User: The target is an integrase DNA-binding domain-containing protein from Novosphingobium, possibly just one domain of it.

Target sequence: MPLKELEVKYAPRRQRPYKLSDGGGLHVLVQPNGSKLWRLKYRFNGKEKLLSFGKYPDVTLATARAKRGEAKALLADGVDPAALRQAEQKEPSVGFGDCLTGSTMPFRRHDR

Starting minibinder: QEIYRIFMKAASSKKMRKARRKARRYFRRLEKKGLLEKASALETIRFIRNDLKLSKKDRRKLIQDFHNRFLKYAKNQ

Co-folded model of the target and the binder:
Amino acid sequence: MPLKELEVKYAPRRQRPYKLSDGGGLHVLVQPNGSKLWRLKYRFNGKEKLLSFGKYPDVTLATARAKRGEAKALLADGVDPAALRQAEQKEPSVGFGDCLTGSTMPFRRHDR
Amino acid sequence: QEIYRIFMKAASSKKMRKARRKARRYFRRLEKKGLLEKASALETIRFIRNDLKLSKKDRRKLIQDFHNRFLKYAKNQ
């Protein structure tokens, strides 16, 4: 069953981290401190990989689903979404800048 | 600028003539809007997927060739 917005909103904290699955590899990780992190589990070249999409509620369920769709489109064309994100973080003119949660690109290396 | 050059290299074959023509218009529009320096690899892949009207096989090959070239460029930065 796909997630409902209220299930994510009211997901309780627990002693240990746990996941609520939306299907298609997308889940939200609920951490003991109450943070809720969107992640996509996927396979590329036979390896299982994990890509973070950001924190709920900054990233809504609808936005997380859209990010999953984008990642799936890349995979269908043989592109690893994680590799693309990493490569774009090294590029001086910052592209879309955050394929990911961990991507907090500081402005200062932007000088033009 | 580098995204444009990477694309044109990936699309250098004879059969990509229409794709190169469409891409020149696309990148020129970005330049006129002041967005050329913000052009991203992901947005370029979206352009290839949605706007070039290539066969499924040609689209995949171009996207993979562009992506591989972009990874190589980024590795050297």

How does the binder sit?

Advisor: It leans on the target with its third and fourth helices. Binder Leu42, Ile45, His67 and Phe70 cover a hydrophobic patch around target Leu74, Val79, Leu84 and Ala87. Binder Arg46, Arg49 and Arg59 form salt bridges with target Glu70 and Asp77, while the backbone of binder Ala41 and Leu42 hydrogen-bonds to target Glu88. All structures and binding effects here are computed, not measured.

User: Would you expect Ser40Phe to destabilise the complex?

Advisor: Yes, it is predicted to be greatly destabilised. Ser40, in a binder loop, only grazes target Glu88, and with phenylalanine no reliable binding mode emerges. The ring may crowd the neighbouring backbone hydrogen bonds.

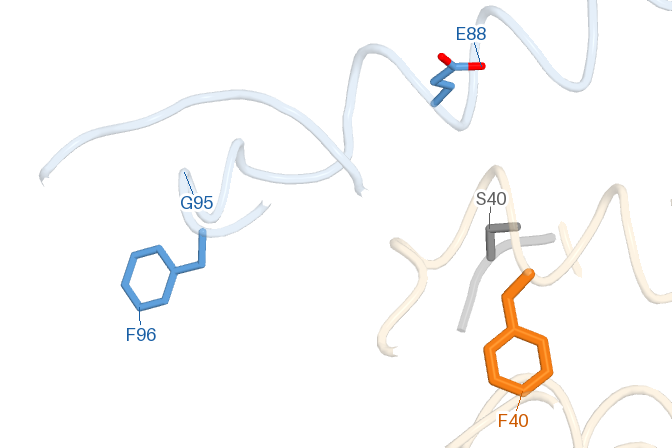
Ser40Phe beside target Glu88, Gly95 and Phe96, with the old side chain gray, the new one orange and target residues blue. The close-ups each come from a single predicted structure, whose polar contacts are dashed; the description keeps to bonds found in a majority of the models.

User: Tag the Leu71Lys variant as better, worse or a tie.

Advisor: Better, by prediction, so it becomes the running best. Leu71, on the fourth helix, rests against target Ala83, whereas lysine just brushes Ala83 and Ala87. These contacts don't explain the gain, though a charged side chain may suit this partly exposed spot.

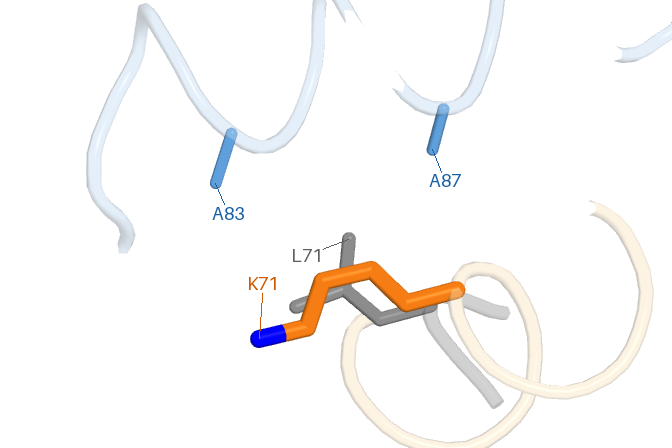
Leu71Lys with target Ala83 and Ala87.

User: How does binding shift, if at all, with Ser40Lys, His67Met, Phe70Ile and Ala74Trp?

Advisor: Predicted binding drops sharply. Met67 keeps target Val79 but loses Leu84, Ile70 gives up all the ring's contacts, Trp74 only skims the target, and Lys40 finds no lasting partner. The binder moves, losing both backbone hydrogen bonds to target Glu88. Thinner coverage of the hydrophobic patch is a plausible cause.

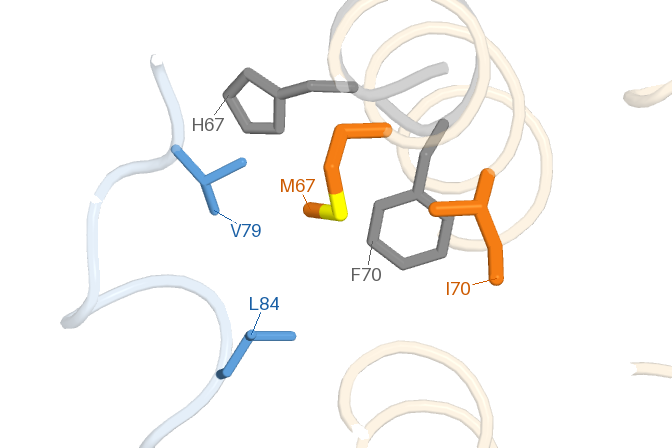
His67Met and Phe70Ile near target Val79 and Leu84, with the old binder laid onto the new pose.

User: If built, would a variant with Lys38Tyr, Ile45Val, His67Met and Phe70Tyr beat the running best?

Advisor: Probably not; it is predicted to fall far short, with no dependable placement. Valine shortens the side chain touching target Leu74 and Leu84, and two other residues over the patch change too, alongside the peripheral Lys38. No single edit can be blamed.

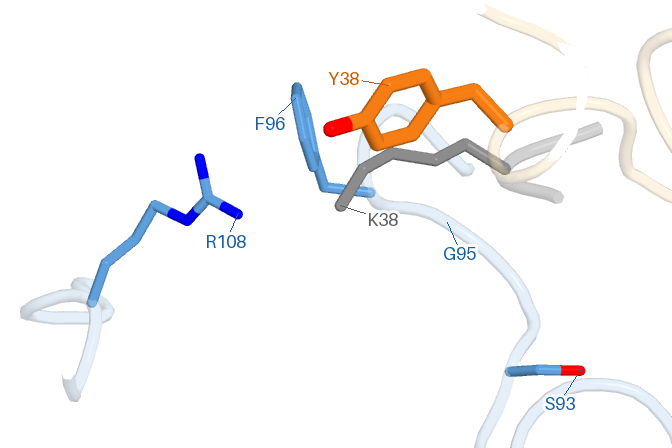
Lys38Tyr near target Ser93, Gly95, Phe96 and Arg108, overlaid on the earlier pose.

User: Would Leu42Glu with Phe70Gln destabilise the complex?

Advisor: Yes, severely, according to the prediction, which yields no convincing complex. Both original residues lie against target Leu84. Polar replacements probably cover it poorly, and Glu42 brings negative charge near target Glu88.

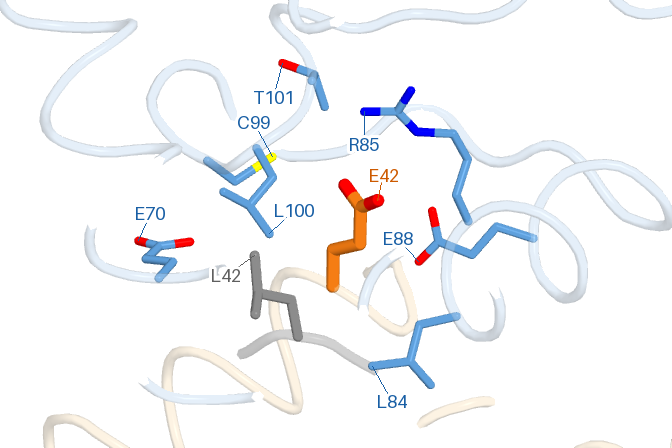
Leu42Glu with target Glu70, Leu84 and Glu88.

User: Better, worse or tie for Glu37Leu, Leu42Ile, His67Leu and Tyr73Lys?

Advisor: Far worse in the model, and the binder's position becomes uncertain. Binder Tyr73 can no longer offer its hydrogen bond to target Glu91, and two side chains touching target Leu84 change shape. Hydrophobicity alone may not suffice there, though the edits can't be separated.

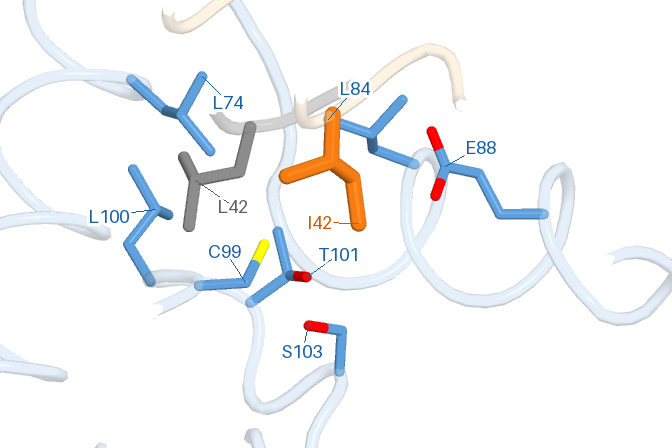
Leu42Ile with target Leu74, Leu84 and Glu88.

User: Which way does binding move with Ala41Ile and Phe70Thr?

Advisor: Steeply downward, as computed. Ile41 keeps its backbone hydrogen bond to target Glu88 and adds contact with Leu84 and Ala87, but Thr70 hardly reaches Ala87. The binder shifts, its Ile45 leaving target Leu84 and its Tyr73 losing the bond to Glu91. Bulk at 41 apparently cannot replace the ring at 70.

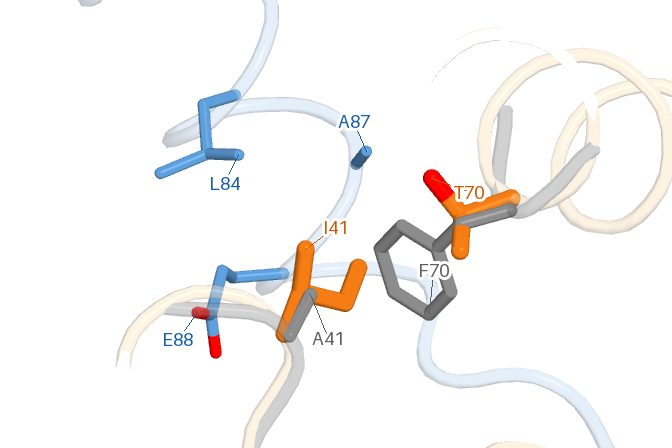
Ala41Ile and Phe70Thr near target Leu84, Ala87 and Glu88, with the old binder laid onto the new pose.

User: Would Glu37Gln, Arg49Glu, Ile63Val and Tyr73Leu together outdo the running best?

Advisor: Probably not; predicted binding is much poorer, without a credible pose. Binder Arg49 pairs with target Asp77, so glutamate probably turns attraction into repulsion. The variant also trims Ile63, which touches that same aspartate, and removes the Tyr73 hydroxyl.

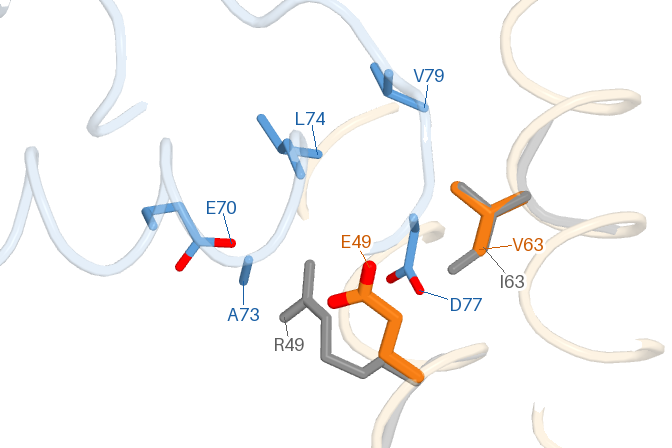
Arg49Glu and Ile63Val near target Ala73, Leu74 and Asp77, overlaid on the earlier pose.

User: Do you expect Glu37Asp with Tyr73Glu to unsettle the complex?

Advisor: Yes, the model expects heavy destabilisation and finds no clear arrangement. Binder Glu37 scarcely meets target Ser93, so the likelier cause is Glu73, which puts an acid where tyrosine hydrogen-bonds to target Glu91.

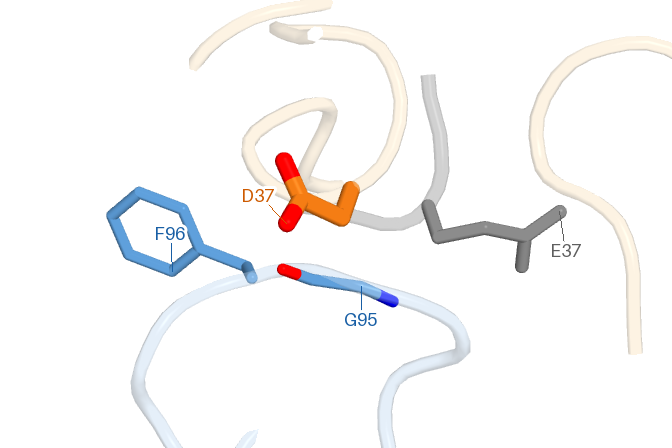
Glu37Asp with target Gly95 and Phe96.

User: How would you tag Ala41Tyr, Arg46Val, His67Tyr and Phe70Glu?

Advisor: Much worse, by prediction, with no trustworthy docking. Val46 cannot keep the salt bridge to target Glu70. The binder also trades its ring at 70 for an acid near target Glu88 and Glu91, while two tyrosines add bulk. Any of these could contribute.

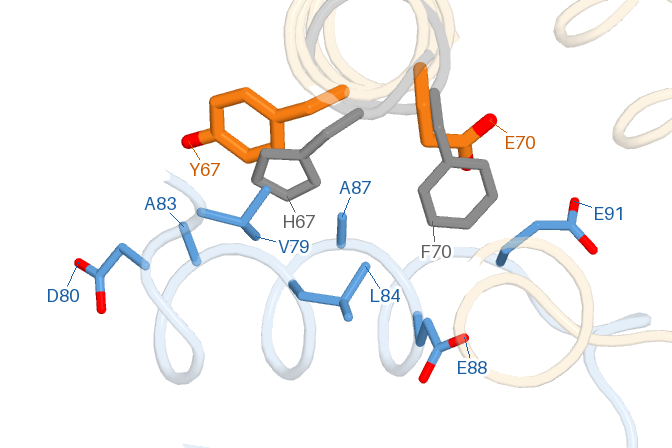
His67Tyr and Phe70Glu near target Val79, Leu84, Glu88 and Glu91, overlaid on the earlier pose.

User: Does binding shift with Gln1His, Glu2Arg, Ile3Leu and Lys32Arg?

Advisor: It shifts upward in the prediction, and all four edits carry forward. None of the original residues has a steady target contact. Now His1 meets target Ser103 and Met105, and Arg2, on the first helix, forms a salt bridge with target Glu91. Leu3 and Arg32 stay unengaged. The pose adjusts, costing binder Tyr73 its bond to Glu91. The charge reversal is an appealing explanation, but it isn't isolated.

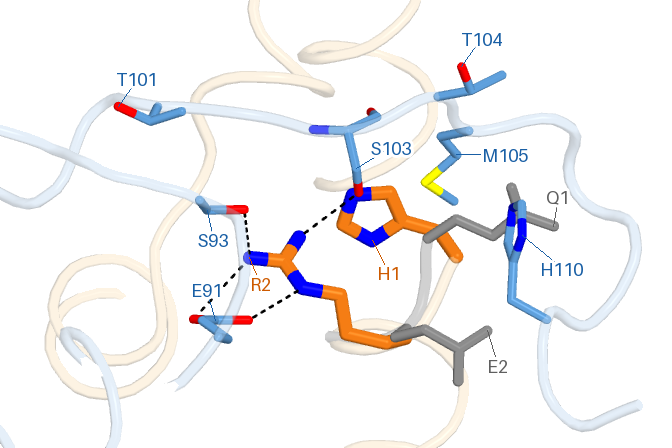
Gln1His and Glu2Arg near target Glu91, Ser103 and Met105, with the old binder laid onto the new pose.

User: Would a variant carrying Arg2Thr, Arg28Trp, Glu31Tyr and Arg46Asn beat the running best?

Advisor: Probably not; it is expected to trail badly and has no well-defined pose. It removes the salt bridges to target Glu91 and Glu70. Any benefit from second-helix aromatics near target Met105 and Phe107 seems insufficient to compensate.

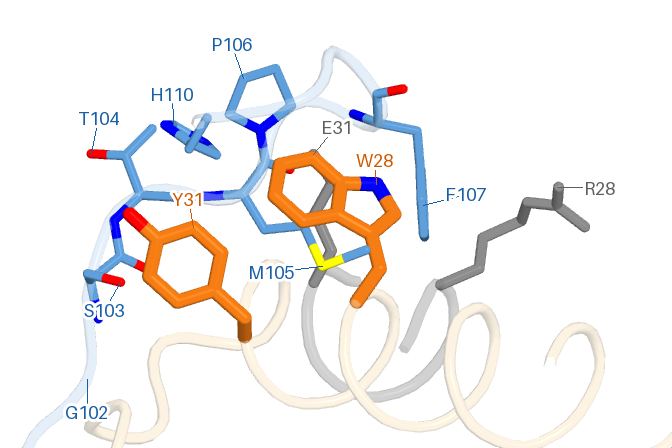
Arg28Trp and Glu31Tyr near target Met105 and Phe107, overlaid on the earlier pose.

User: Would Phe70Tyr with Ala74Val destabilise the complex?

Advisor: No, it is predicted to be stabilised, giving a new running best. Tyr70 retains the ring's contacts with target Leu84, Ala87, Glu88 and Glu91, and adds a hydrogen bond to Glu91. Val74 reaches beyond target Ala87 to Lys90 and Glu91. Either could help. The earlier loss involving Phe70Tyr may therefore reflect its companion edits or the different background.

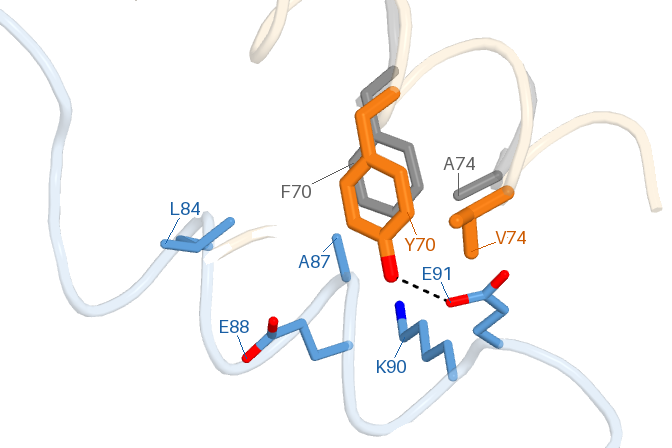
Phe70Tyr and Ala74Val with target Leu84, Ala87, Glu88, Lys90 and Glu91.

User: Is Ala41Lys better, worse or a tie?

Advisor: Far worse, as modelled, with no reliable fit. Opposite charges might seem attractive, but binder Ala41 sits right against target Glu88 and bonds through its backbone. A long, charged side chain probably disturbs that close approach.

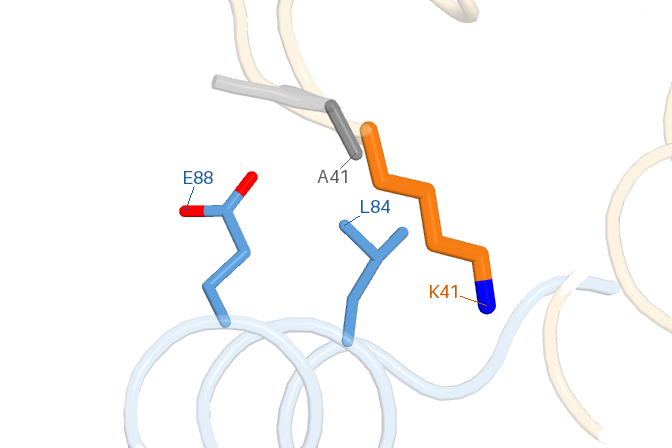
Ala41Lys with target Leu84 and Glu88.

User: How does binding respond to His1Trp and Leu36Ile?

Advisor: Predicted binding stays about level, so neither edit is kept. Trp1 leans on target Met105, which histidine only grazes in the running best, and binder position 36 stays unengaged. The pose moves and binder Arg2 nestles against target Glu91, but the added contact brings no clear benefit.

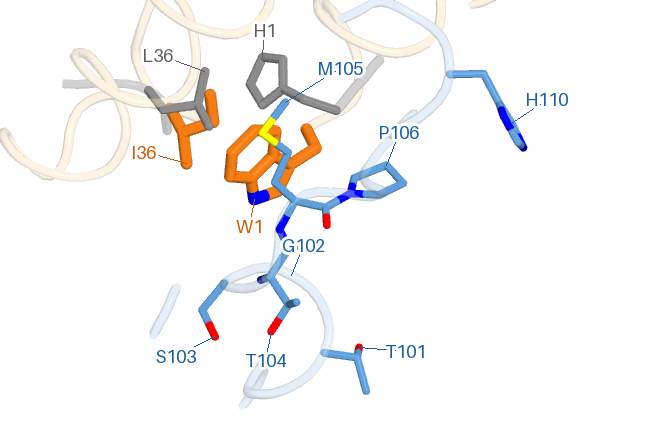
His1Trp and Leu36Ile with target Ser103, Thr104 and Met105.

User: Would Phe27Ile, Lys38Arg, Glu43Tyr and Arg60Tyr improve on the running best?

Advisor: Probably not; the prediction is far poorer and leaves the placement unresolved. Of these binder residues, only Arg60 is firmly engaged, touching target Asp77 and hydrogen-bonding to the backbone of Ala76. Its loss may matter, as might a disturbed fold from replacing Phe27.

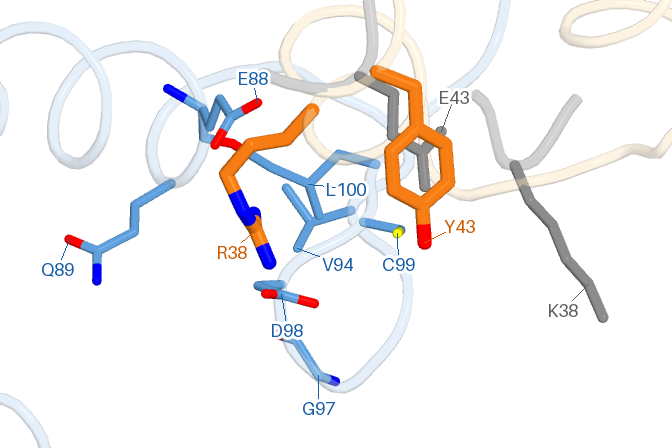
Lys38Arg and Glu43Tyr near target Glu88, Asp98 and Cys99, overlaid on the earlier pose.

User: Would you expect Arg49Leu to destabilise the complex?

Advisor: Yes, strongly; no convincing complex is predicted. Binder Arg49 lies over target Ala73 and forms a salt bridge with Asp77. Leucine offers hydrophobic surface but no charge, suggesting that the ion pair matters, consistent with the Arg49Glu variant.

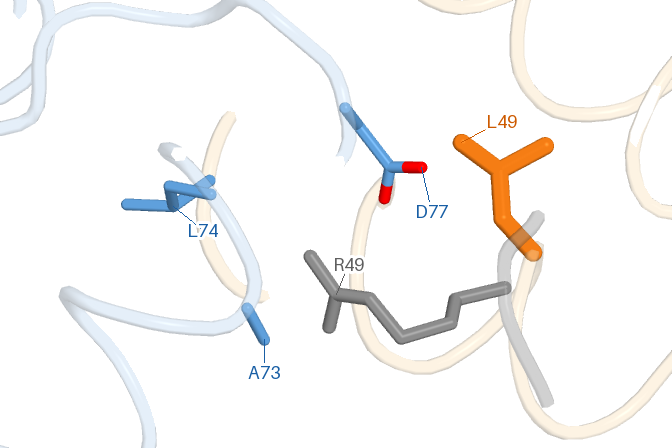
Arg49Leu near target Ala73, Leu74 and Asp77, overlaid on the earlier pose.

User: Which design comes out best overall?

Advisor: The one combining Gln1His, Glu2Arg, Ile3Leu, Lys32Arg, Phe70Tyr, Leu71Lys and Ala74Val. It is predicted to bind far better than the start, with a confidently modelled interface.

Final sequence: HRLYRIFMKAASSKKMRKARRKARRYFRRLERKGLLEKASALETIRFIRNDLKLSKKDRRKLIQDFHNRYKKYVKNQ

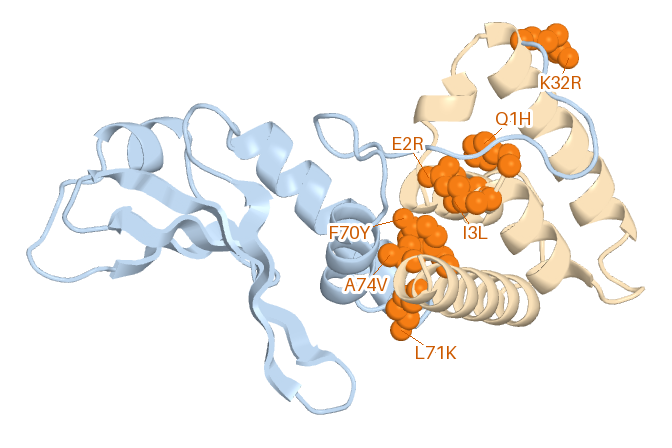
The whole final complex, with the target pale blue, the binder pale orange and side chains differing from the start as orange spheres.

User: What does this target want from a binder?

Advisor: The predictions favor a snug hydrophobic centre bordered by positive charge. Binder Leu42, Ile45, His67 and an aromatic ring at 70 cover the patch around target Leu84. Tyr70 paired with Val74 extends that coverage, and lysine is preferred to leucine at 71. Binder arginines meet the target's acids: 46 pairs with Glu70, 49 and 59 with Asp77, and 2 with Glu91. Binder Arg60 and Gln64 add hydrogen bonds to the target backbone.

Small residues are favored at binder positions 40 and 41, beside the backbone bonds to target Glu88. Avoid bulk there, losing Arg49, giving up the ring at 70, or placing acids opposite the target's own. The evidence is most direct for positions 40, 41, 49 and 71, each edited alone; the rest is inferred from contacts and combined edits.